Student: A phenylalanine on a loop sits at the centre of this site on a C-type lectin from crabs (Eubrachyura). How does the 63-residue minibinder meet it?

The target is: MKTSSVFLLIALGATLTQGYLFKSDGCPEPYDRLDETRCILTDPFVAKNYTDAIAYCKTHGGVLLHFDNCADQTLFYDYIQTEVGLASHHYWLAATDEAEEGVWLWDHDKKPVPMGSPFWYVGEPNSGTSYNCVVLSYSYTHRWVDVSCASKYLTICLRAV

The starting binder is: MPEEAIVERYRAYFNPSTLEDYAEAIRLFEEALARPDRFSEQELDAFRFALKKLRRRYRRKAQ

Backbone model:
């Protein structure tokens, strides 16, 4: 059913109201509600290498930050910019080209990540076989930049509501 | 005490379970932020994020 902006807001408000009127926001601690279907957990204290970031999210019943769709670029940028204390840091993205150089795959489902704009910073990835991991880089407005998997960056985990 | 030990102490209060635990964690992060000279900017950022999250969860748990 196509609805006016008022009906769209009412439908979104009703969904959000039902989800947010409870004591629990539908996400197990220590997760917070991200949207209608997802919970988010950020560890602001400890930078980890890629392997440890993957393991951290698994230990907490989630998966390391990944995009389900192109709208997630704006969604996670807005999260990082609006949550106090997060804006000036780099965050792991759960993708590598370790299996085949230049072929970047999501860790959780092994499907290709989107290449080029608006996700990757212009000219990225560009570091050959040495940098097989990727971050949302504070230096480049949290666009994607290839990095060493041994480097240490902050961790964001996702899980289903 | 070493910087890592201080951060680990405050991290231990990041995910409290009772209302009293939340109140204690909030107090500790407020005290840390009142004396910012003891901490790096990354640590202060972490404390600010943790404090906002704790206050939000405290309000929800108290309802």
């Amino acid at each position: 059913m196509k609805t006016s902006s008022v009906f769209l807001l009412i439908a979104l408000g009703a969904t959000l109201t039902q989800g947010y009127l409870f004591k629990s926001d539908g996400c197990p601690e220590p997760y917070d509600r991200l949207d209608e279907t997802r919970c988010i957990l950020t560890d602001p204290f400890v930078a980890k290498n890629y392997t440890d970031a993957i393991a951290y999210c698994k230990t907490h019943g989630g998966v390391l930050l990944h995009f389900d769709n192109c709208a997630d670029q704006t969604l996670f940028y807005d999260y990082i910019q609006t949550e106090v204390g997060l804006a000036s840091h780099h965050y792991w993205l759960a993708a590598t080209d370790e299996a085949e150089e230049g072929v970047w795959l999501w860790d959780h489902d092994k499907k290709p990540v989107p290449m080029g704009s608006p996700f990757w910073y212009v000219g990225e990835p560009n570091s050959g076989t040495s940098y097989n991991c990727v971050v949302l880089s504070y230096s480049y407005t949290h666009r994607w930049v290839d990095v060493s998997c041994a480097s240490k960056y902050l961790t964001i985990c996702l899980r289903a509501v | 005490m070493p910087e890592e030990a201080i951060v680990e102490r405050y991290r231990a209060y990041f995910n409290p379970s009772t209302l009293e635990d939340y109140a204690e964690a909030i107090r500790l992060f407020e005290e840390a932020l009142a004396r910012p000279d003891r901490f790096s900017e990354q640590e202060l950022d972490a404390f600010r994020f943790a404090l906002k999250k704790l206050r939000r969860r405290y309000r929800r748990k108290a309802q």

Tutor: All structures and effects on binding here come from computation, not measurement. That residue, target F45, is surrounded by the binder's R11, F14, F29, A46, F47 and A50. Along the binder's third helix, F49 lies against target T42, P44, E83 and L86, while K53, R56, R57 and R60 face an acidic patch formed by target D25, E29 and D32.

Student: Does the A46V, R56K variant lose affinity for the target?

Tutor: Yes, much of the predicted affinity is lost. Binder A46 nestles against target P44 and F45, and R56 pairs with target D32, but the variant cannot be placed reliably. Branched valine may crowd a tight spot, though the two changes cannot be separated. The start remains the running best.

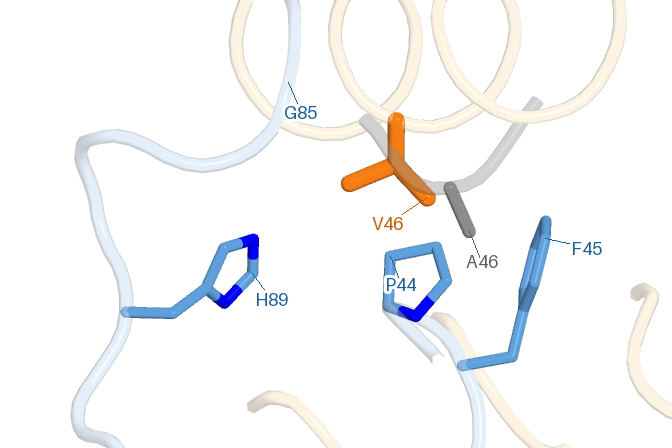
A46V beside target P44 and F45, with the old side chain gray, the new one orange and target residues blue. Only one of the repeated predictions is pictured each time, with dashes for its possible hydrogen bonds; the text goes by what most predictions agree on, which may be fewer bonds.

Student: Could you help me understand how Y22L affects recognition of the target?

Tutor: Predicted recognition looks essentially the same, and the change is not kept. Y22, on the binder's second helix, hydrogen-bonds to target E29, whereas leucine makes no lasting contact. That bond appears dispensable.

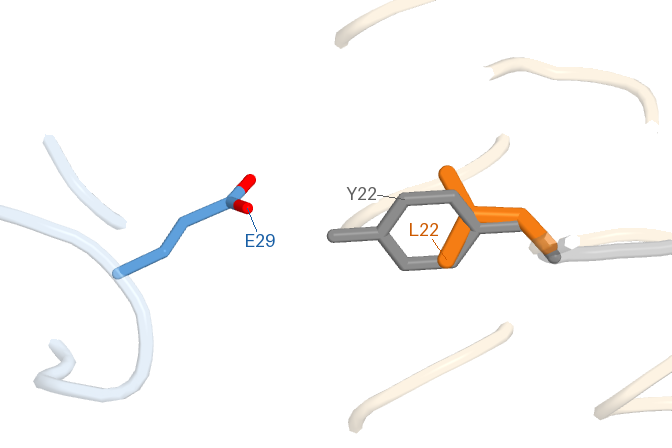
Y22L with target E29.

Student: Do Y22F, R56F and K61E make the association less stable?

Tutor: Yes, the modelled association becomes less stable, so they are dropped. The phenylalanines give up the hydrogen bond to target E29 and the salt bridge to target D32, while binder E61 brings a negative charge near E29. Making this end of the helix less positive probably suits the acidic patch poorly.

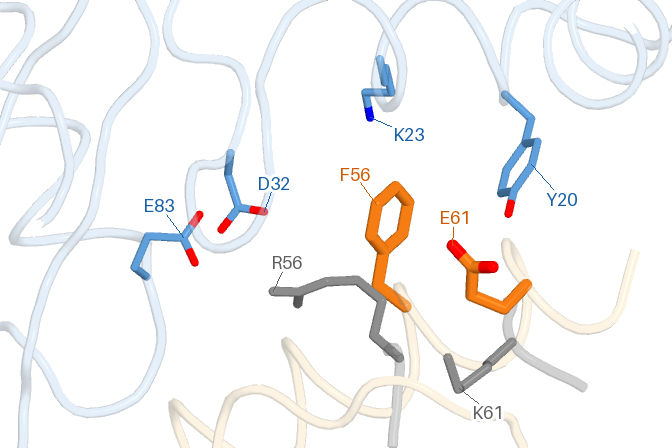
K61E and R56F, with target K23, D32 and E83.

Student: Would V7M be a step backward for this binder?

Tutor: No, it is a predicted step forward and becomes the running best. V7, on the first helix, only grazes target F45. The longer, flexible methionine settles against the ring, and covering more of that hydrophobic surface likely explains the gain.

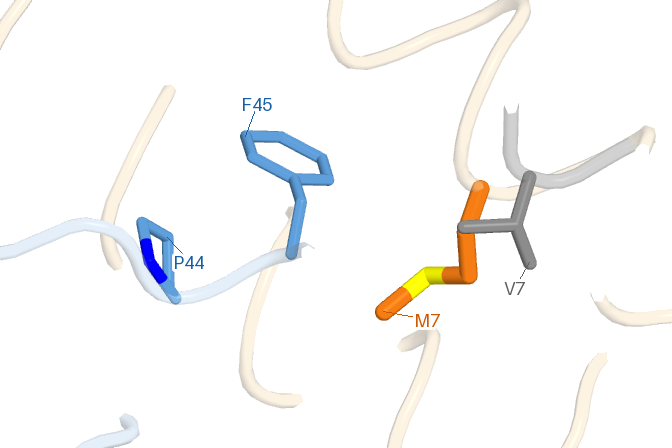
V7M near target P44 and F45.

Student: How should the R11F variant rank against the running best?

Tutor: Below it in predicted binding, so R11 stays. This first-helix arginine forms a salt bridge with target D43 and leans on F45 and V46. Phenylalanine touches D43 and F45 but loses V46 and offers the carboxylate no polar partner, which may be the cost.

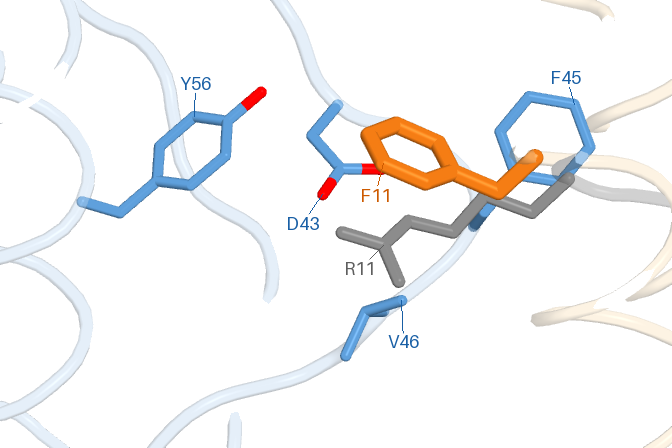
R11F among target D43, F45 and V46.

Student: Does the D45E, F49I, R60E variant lose affinity?

Tutor: Yes, the computed loss is large, and it is set aside. In the running best, binder D45 hydrogen-bonds to target H89, F49 sits between target P44 and L86, and R60 pairs with target D25. No trustworthy arrangement emerges for the variant, so the lost ring and reversed charge are only suspects.

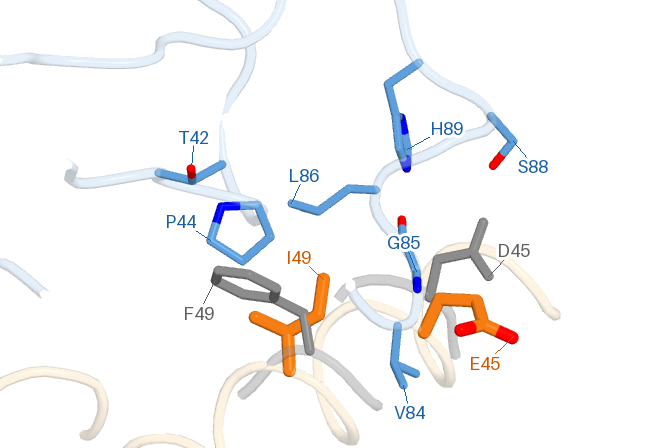
F49I and D45E, with target T42, P44, L86 and H89.

Student: What do R11L, A46W and A50S do to recognition?

Tutor: Recognition is predicted to suffer badly, and none is kept. Leucine cannot replace the salt bridge to target D43. Both third-helix alanines lie against target F45, where tryptophan may be too bulky and serine too polar, but there is no dependable complex to check this in.

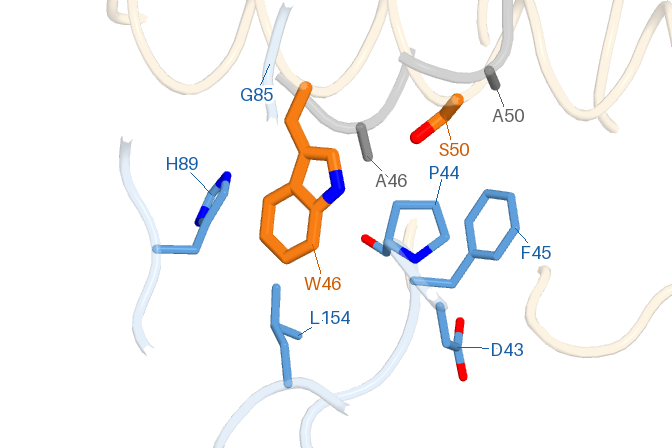
A46W and A50S around target P44 and F45.

Student: Do M7I and R11W make the association less stable?

Tutor: Yes, far less stable in the prediction, so M7 and R11 remain. Isoleucine loses methionine's hold on target F45, while tryptophan leaves target D43, F45 and V46 for Y56. Both positions thus let go of the central loop, a plausible reason for the drop.

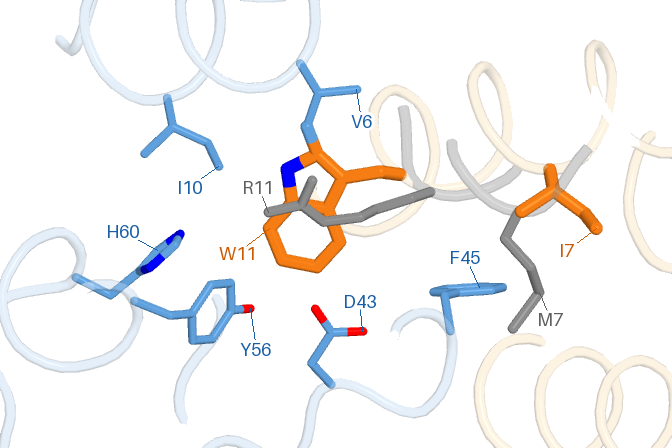
R11W and M7I near target D43, F45 and Y56, with the old binder laid onto the new pose.

Student: Would Y10V, D45Y and R60E be a step backward?

Tutor: Yes, predicted binding worsens sharply, and they are discarded. Binder V10 meets target F45, which tyrosine only brushed, but Y45 trades target G85 and H89 for L86, and E60 swaps the salt bridge with target D25 for hydrogen bonding to S24. The binder also moves, separating M7 from target F45 and R11 from target D43. The new contacts apparently do not repay those losses.

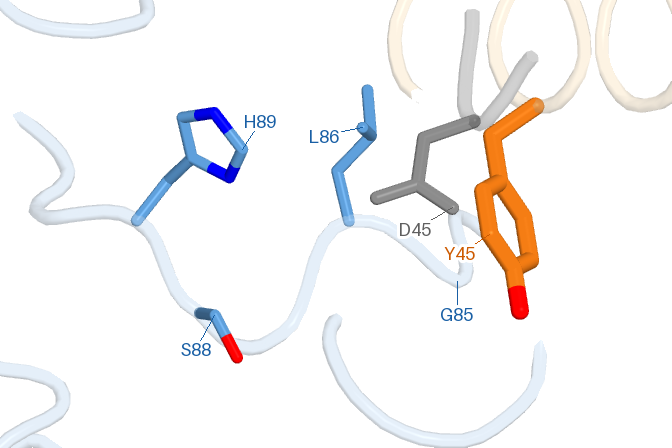
D45Y beside target G85, L86 and H89.

Student: Where does the R11A, D45P variant rank?

Tutor: Below the running best in computed binding, so it is not adopted. Alanine still touches target F45 but cannot pair with D43. Proline contacts target L86 in place of G85 and H89, and may also strain the third helix. Either change could be responsible.

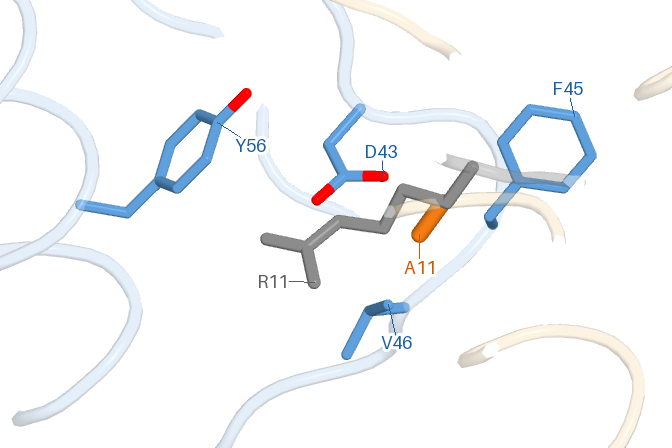
R11A with target D43, F45 and V46.

Student: Does the F49H, R57N, K61Q variant lose affinity?

Tutor: Yes, expected affinity falls steeply, and the running best stands. Histidine keeps target P44 and L86 and bonds to the V84 backbone, but loses T42 and E83. Binder R57 forms salt bridges with target E29 and D32, and K61 with E29; their neutral replacements manage only hydrogen bonds. Weaker charge pairing and a more polar ring could both contribute.

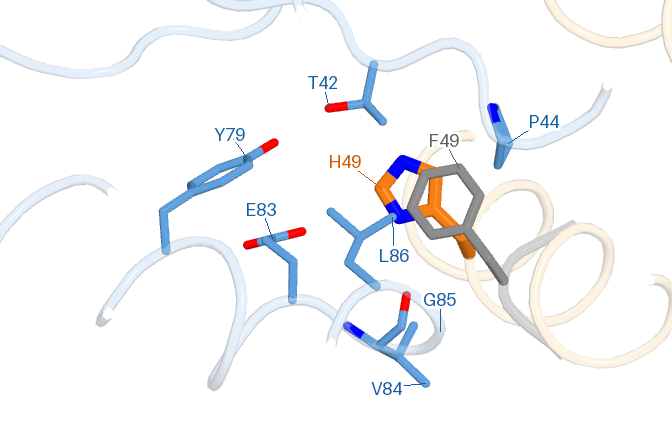
F49H among target T42, P44, V84 and L86.

Student: I wonder how R11F with R57G affects recognition.

Tutor: Modelled recognition suffers greatly, so the pair is dropped. F11 again lacks the salt bridge to target D43, and glycine removes R57's contacts with target E29 through D32. Since R11F alone costs less, R57G appears to add harm, perhaps through both lost contacts and a floppier helix.

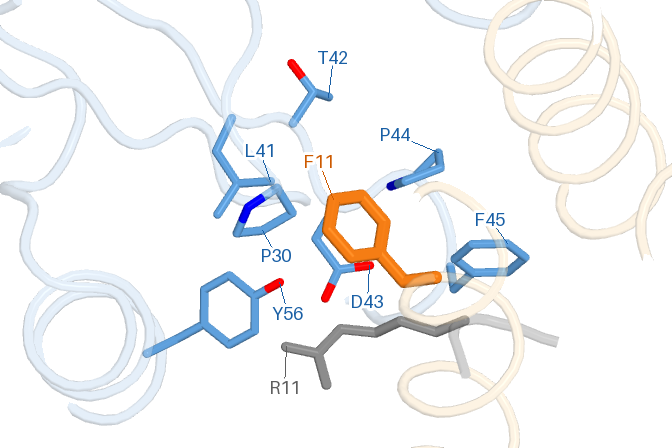
R11F near target D43, P44 and F45, with the old binder laid onto the new pose.

Student: Do N15M and K52N make the association less stable?

Tutor: No, it is predicted to become more stable, and both join V7M in the running best. N15, in a binder loop, touches only target P30, whereas methionine also reaches L41 and H60. Position 52 contacts target V84 either way, and binder R56 gains a salt bridge to target E83. The wider nonpolar contact is an appealing explanation, but neither change is tried alone.

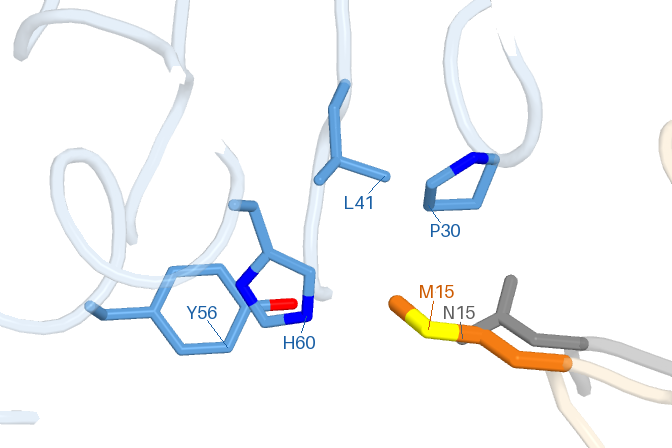
N15M with target P30, L41 and H60.

Student: Would R11H, S17T and K53F be a step backward?

Tutor: No, a step forward in predicted binding, and all three are carried on. Histidine hydrogen-bonds to target D43 and retains F45 and V46, without arginine's positive charge near target K48. Binder F53 gives up lysine's salt bridge to target D32 but lies across P30, D32 and L41, while T17 in the loop merely skims target E29. The credit cannot be divided among them.

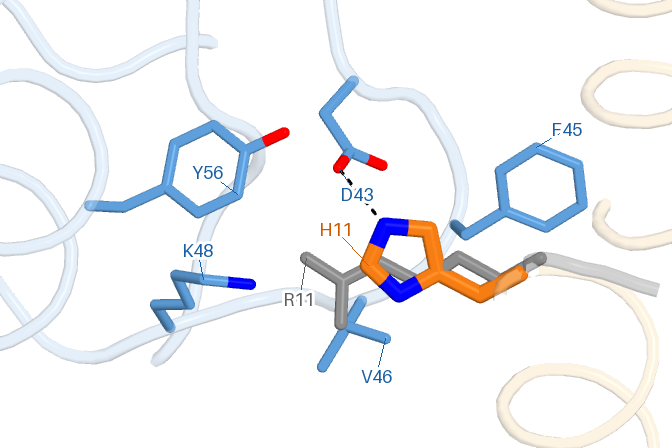
R11H among target D43, F45, V46 and K48.

Student: How does the D45A, R56E, R57L variant rank against this running best?

Tutor: Far below it in modelled binding, so it is rejected. The changes remove side chains that hydrogen-bond to target H89 and form salt bridges with target D32 and E83. The variant finds no convincing placement, so repulsion between binder E56 and those acids remains an inference.

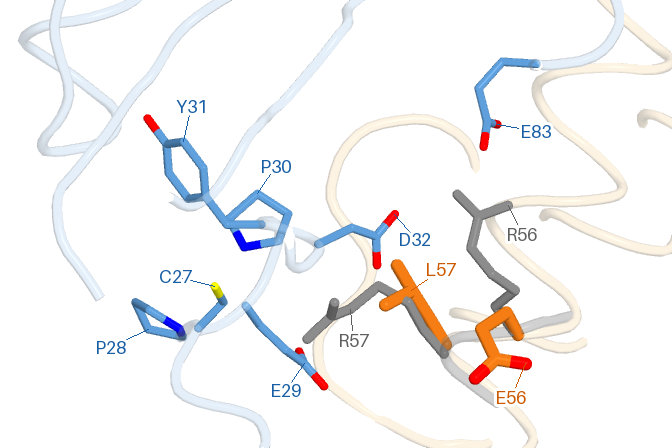
R57L and R56E near target E29, D32 and E83, with the variant laid onto the earlier design's pose.

Student: Does the R48M, R57S, R60G variant lose affinity?

Tutor: Yes, a great deal by prediction, and it is not kept. Methionine preserves position 48's contact with target V84, but S57 and G60 no longer engage target D32 and D25. The binder shifts, and its F53 parts from target L41. Losing the arginines at the acidic patch seems the likelier cause.

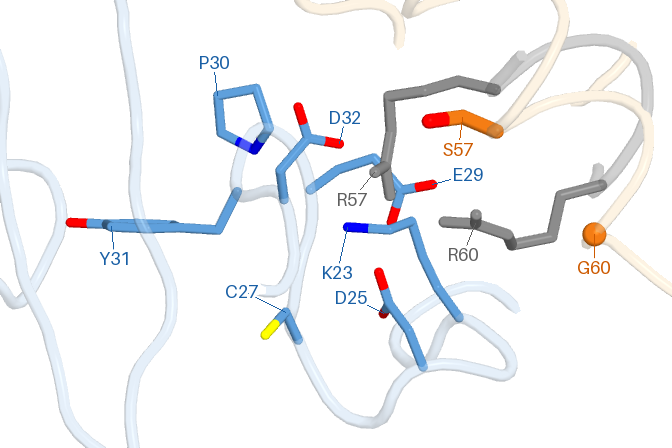
R57S and R60G, with target D25, E29 and D32.

Student: How do E8R and Q42E affect recognition?

Tutor: Computed recognition is about the same, so the running best is unchanged. Binder position 8 has no persistent contact with either charge. Q42 rests against target H89 and glutamate hardly reaches it, suggesting that this edge contact matters little.

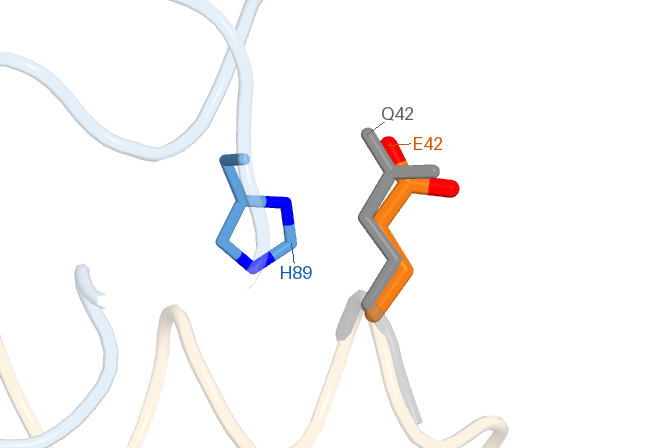
Q42E beside target H89.

Student: Do H11W and F14A make the association less stable?

Tutor: Yes, predicted stability falls a long way, and both are dropped. Tryptophan bonds to the backbone of target T42 instead of to D43, and alanine loses the contacts that binder F14 makes with target D43, P44 and F45. The binder sits differently, possibly because the first helix no longer fits that loop.

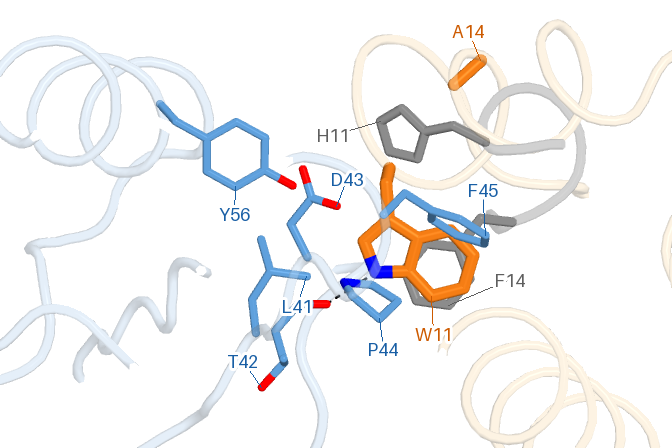
H11W and F14A near target T42, D43, P44 and F45, with the old binder laid onto the new pose.

Student: Would M15D and K61A be a step backward?

Tutor: Yes, binding is expected to worsen greatly, so neither is kept. Aspartate puts a charge where methionine lies against target P30, L41 and H60, and alanine cannot pair with target E29 as lysine does. Both could hurt, but the variant's position is too uncertain to show how.

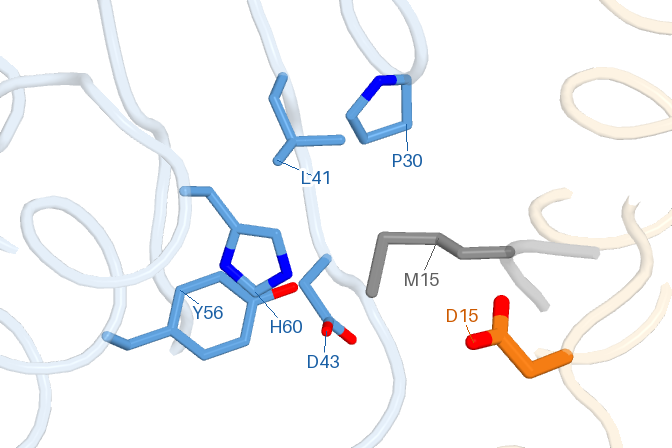
M15D near target P30, L41 and H60, with the variant laid onto the earlier design's pose.

Student: Which design is best overall?

Tutor: The one carrying V7M, R11H, N15M, S17T, K52N and K53F. Its predicted binding is far better than the start's, and its interface is modelled with confidence.

Its sequence is: MPEEAIMERYHAYFMPTTLEDYAEAIRLFEEALARPDRFSEQELDAFRFALNFLRRRYRRKAQ

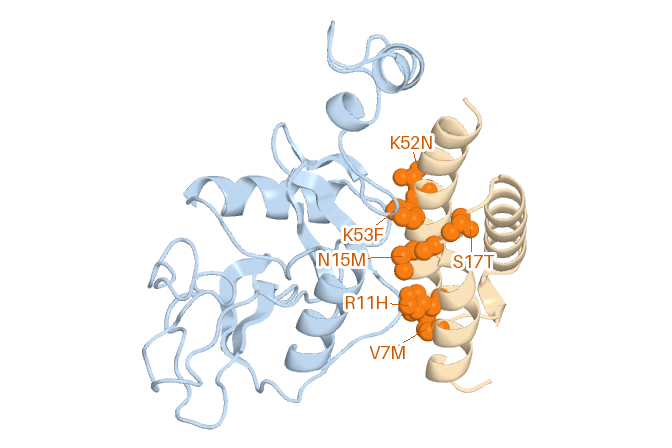
The whole final complex, with the target pale blue, the binder pale orange and side chains that differ from the start as orange spheres.

Student: So what does this target want from a binder?

Tutor: The predictions favor a hydrophobic cradle around target P44 and F45, built from binder M7, Y10, F14, F29, F47 and F49, with small alanines at 46 and 50. Methionine at 7 is the only gain traced to a single change. At binder position 11 they favor a side chain that gives target D43 a polar partner while touching F45 and V46, as histidine and arginine do. They also favor designs with nonpolar residues at 15 and 53 covering target P30 and L41, and with positive residues at 56, 57, 60 and 61 facing target D25, E29, D32 and E83.

They argue against bulk at binder 46, losing the phenylalanines at 14 and 49, nonpolar or oversized residues at 11, and an acid at 15. Removing or reversing the positive charges on the third helix's far end also fares poorly, as does replacing binder D45, the partner of target H89. Most of those warnings come from combined changes, so they are firmer as a pattern than for any single residue.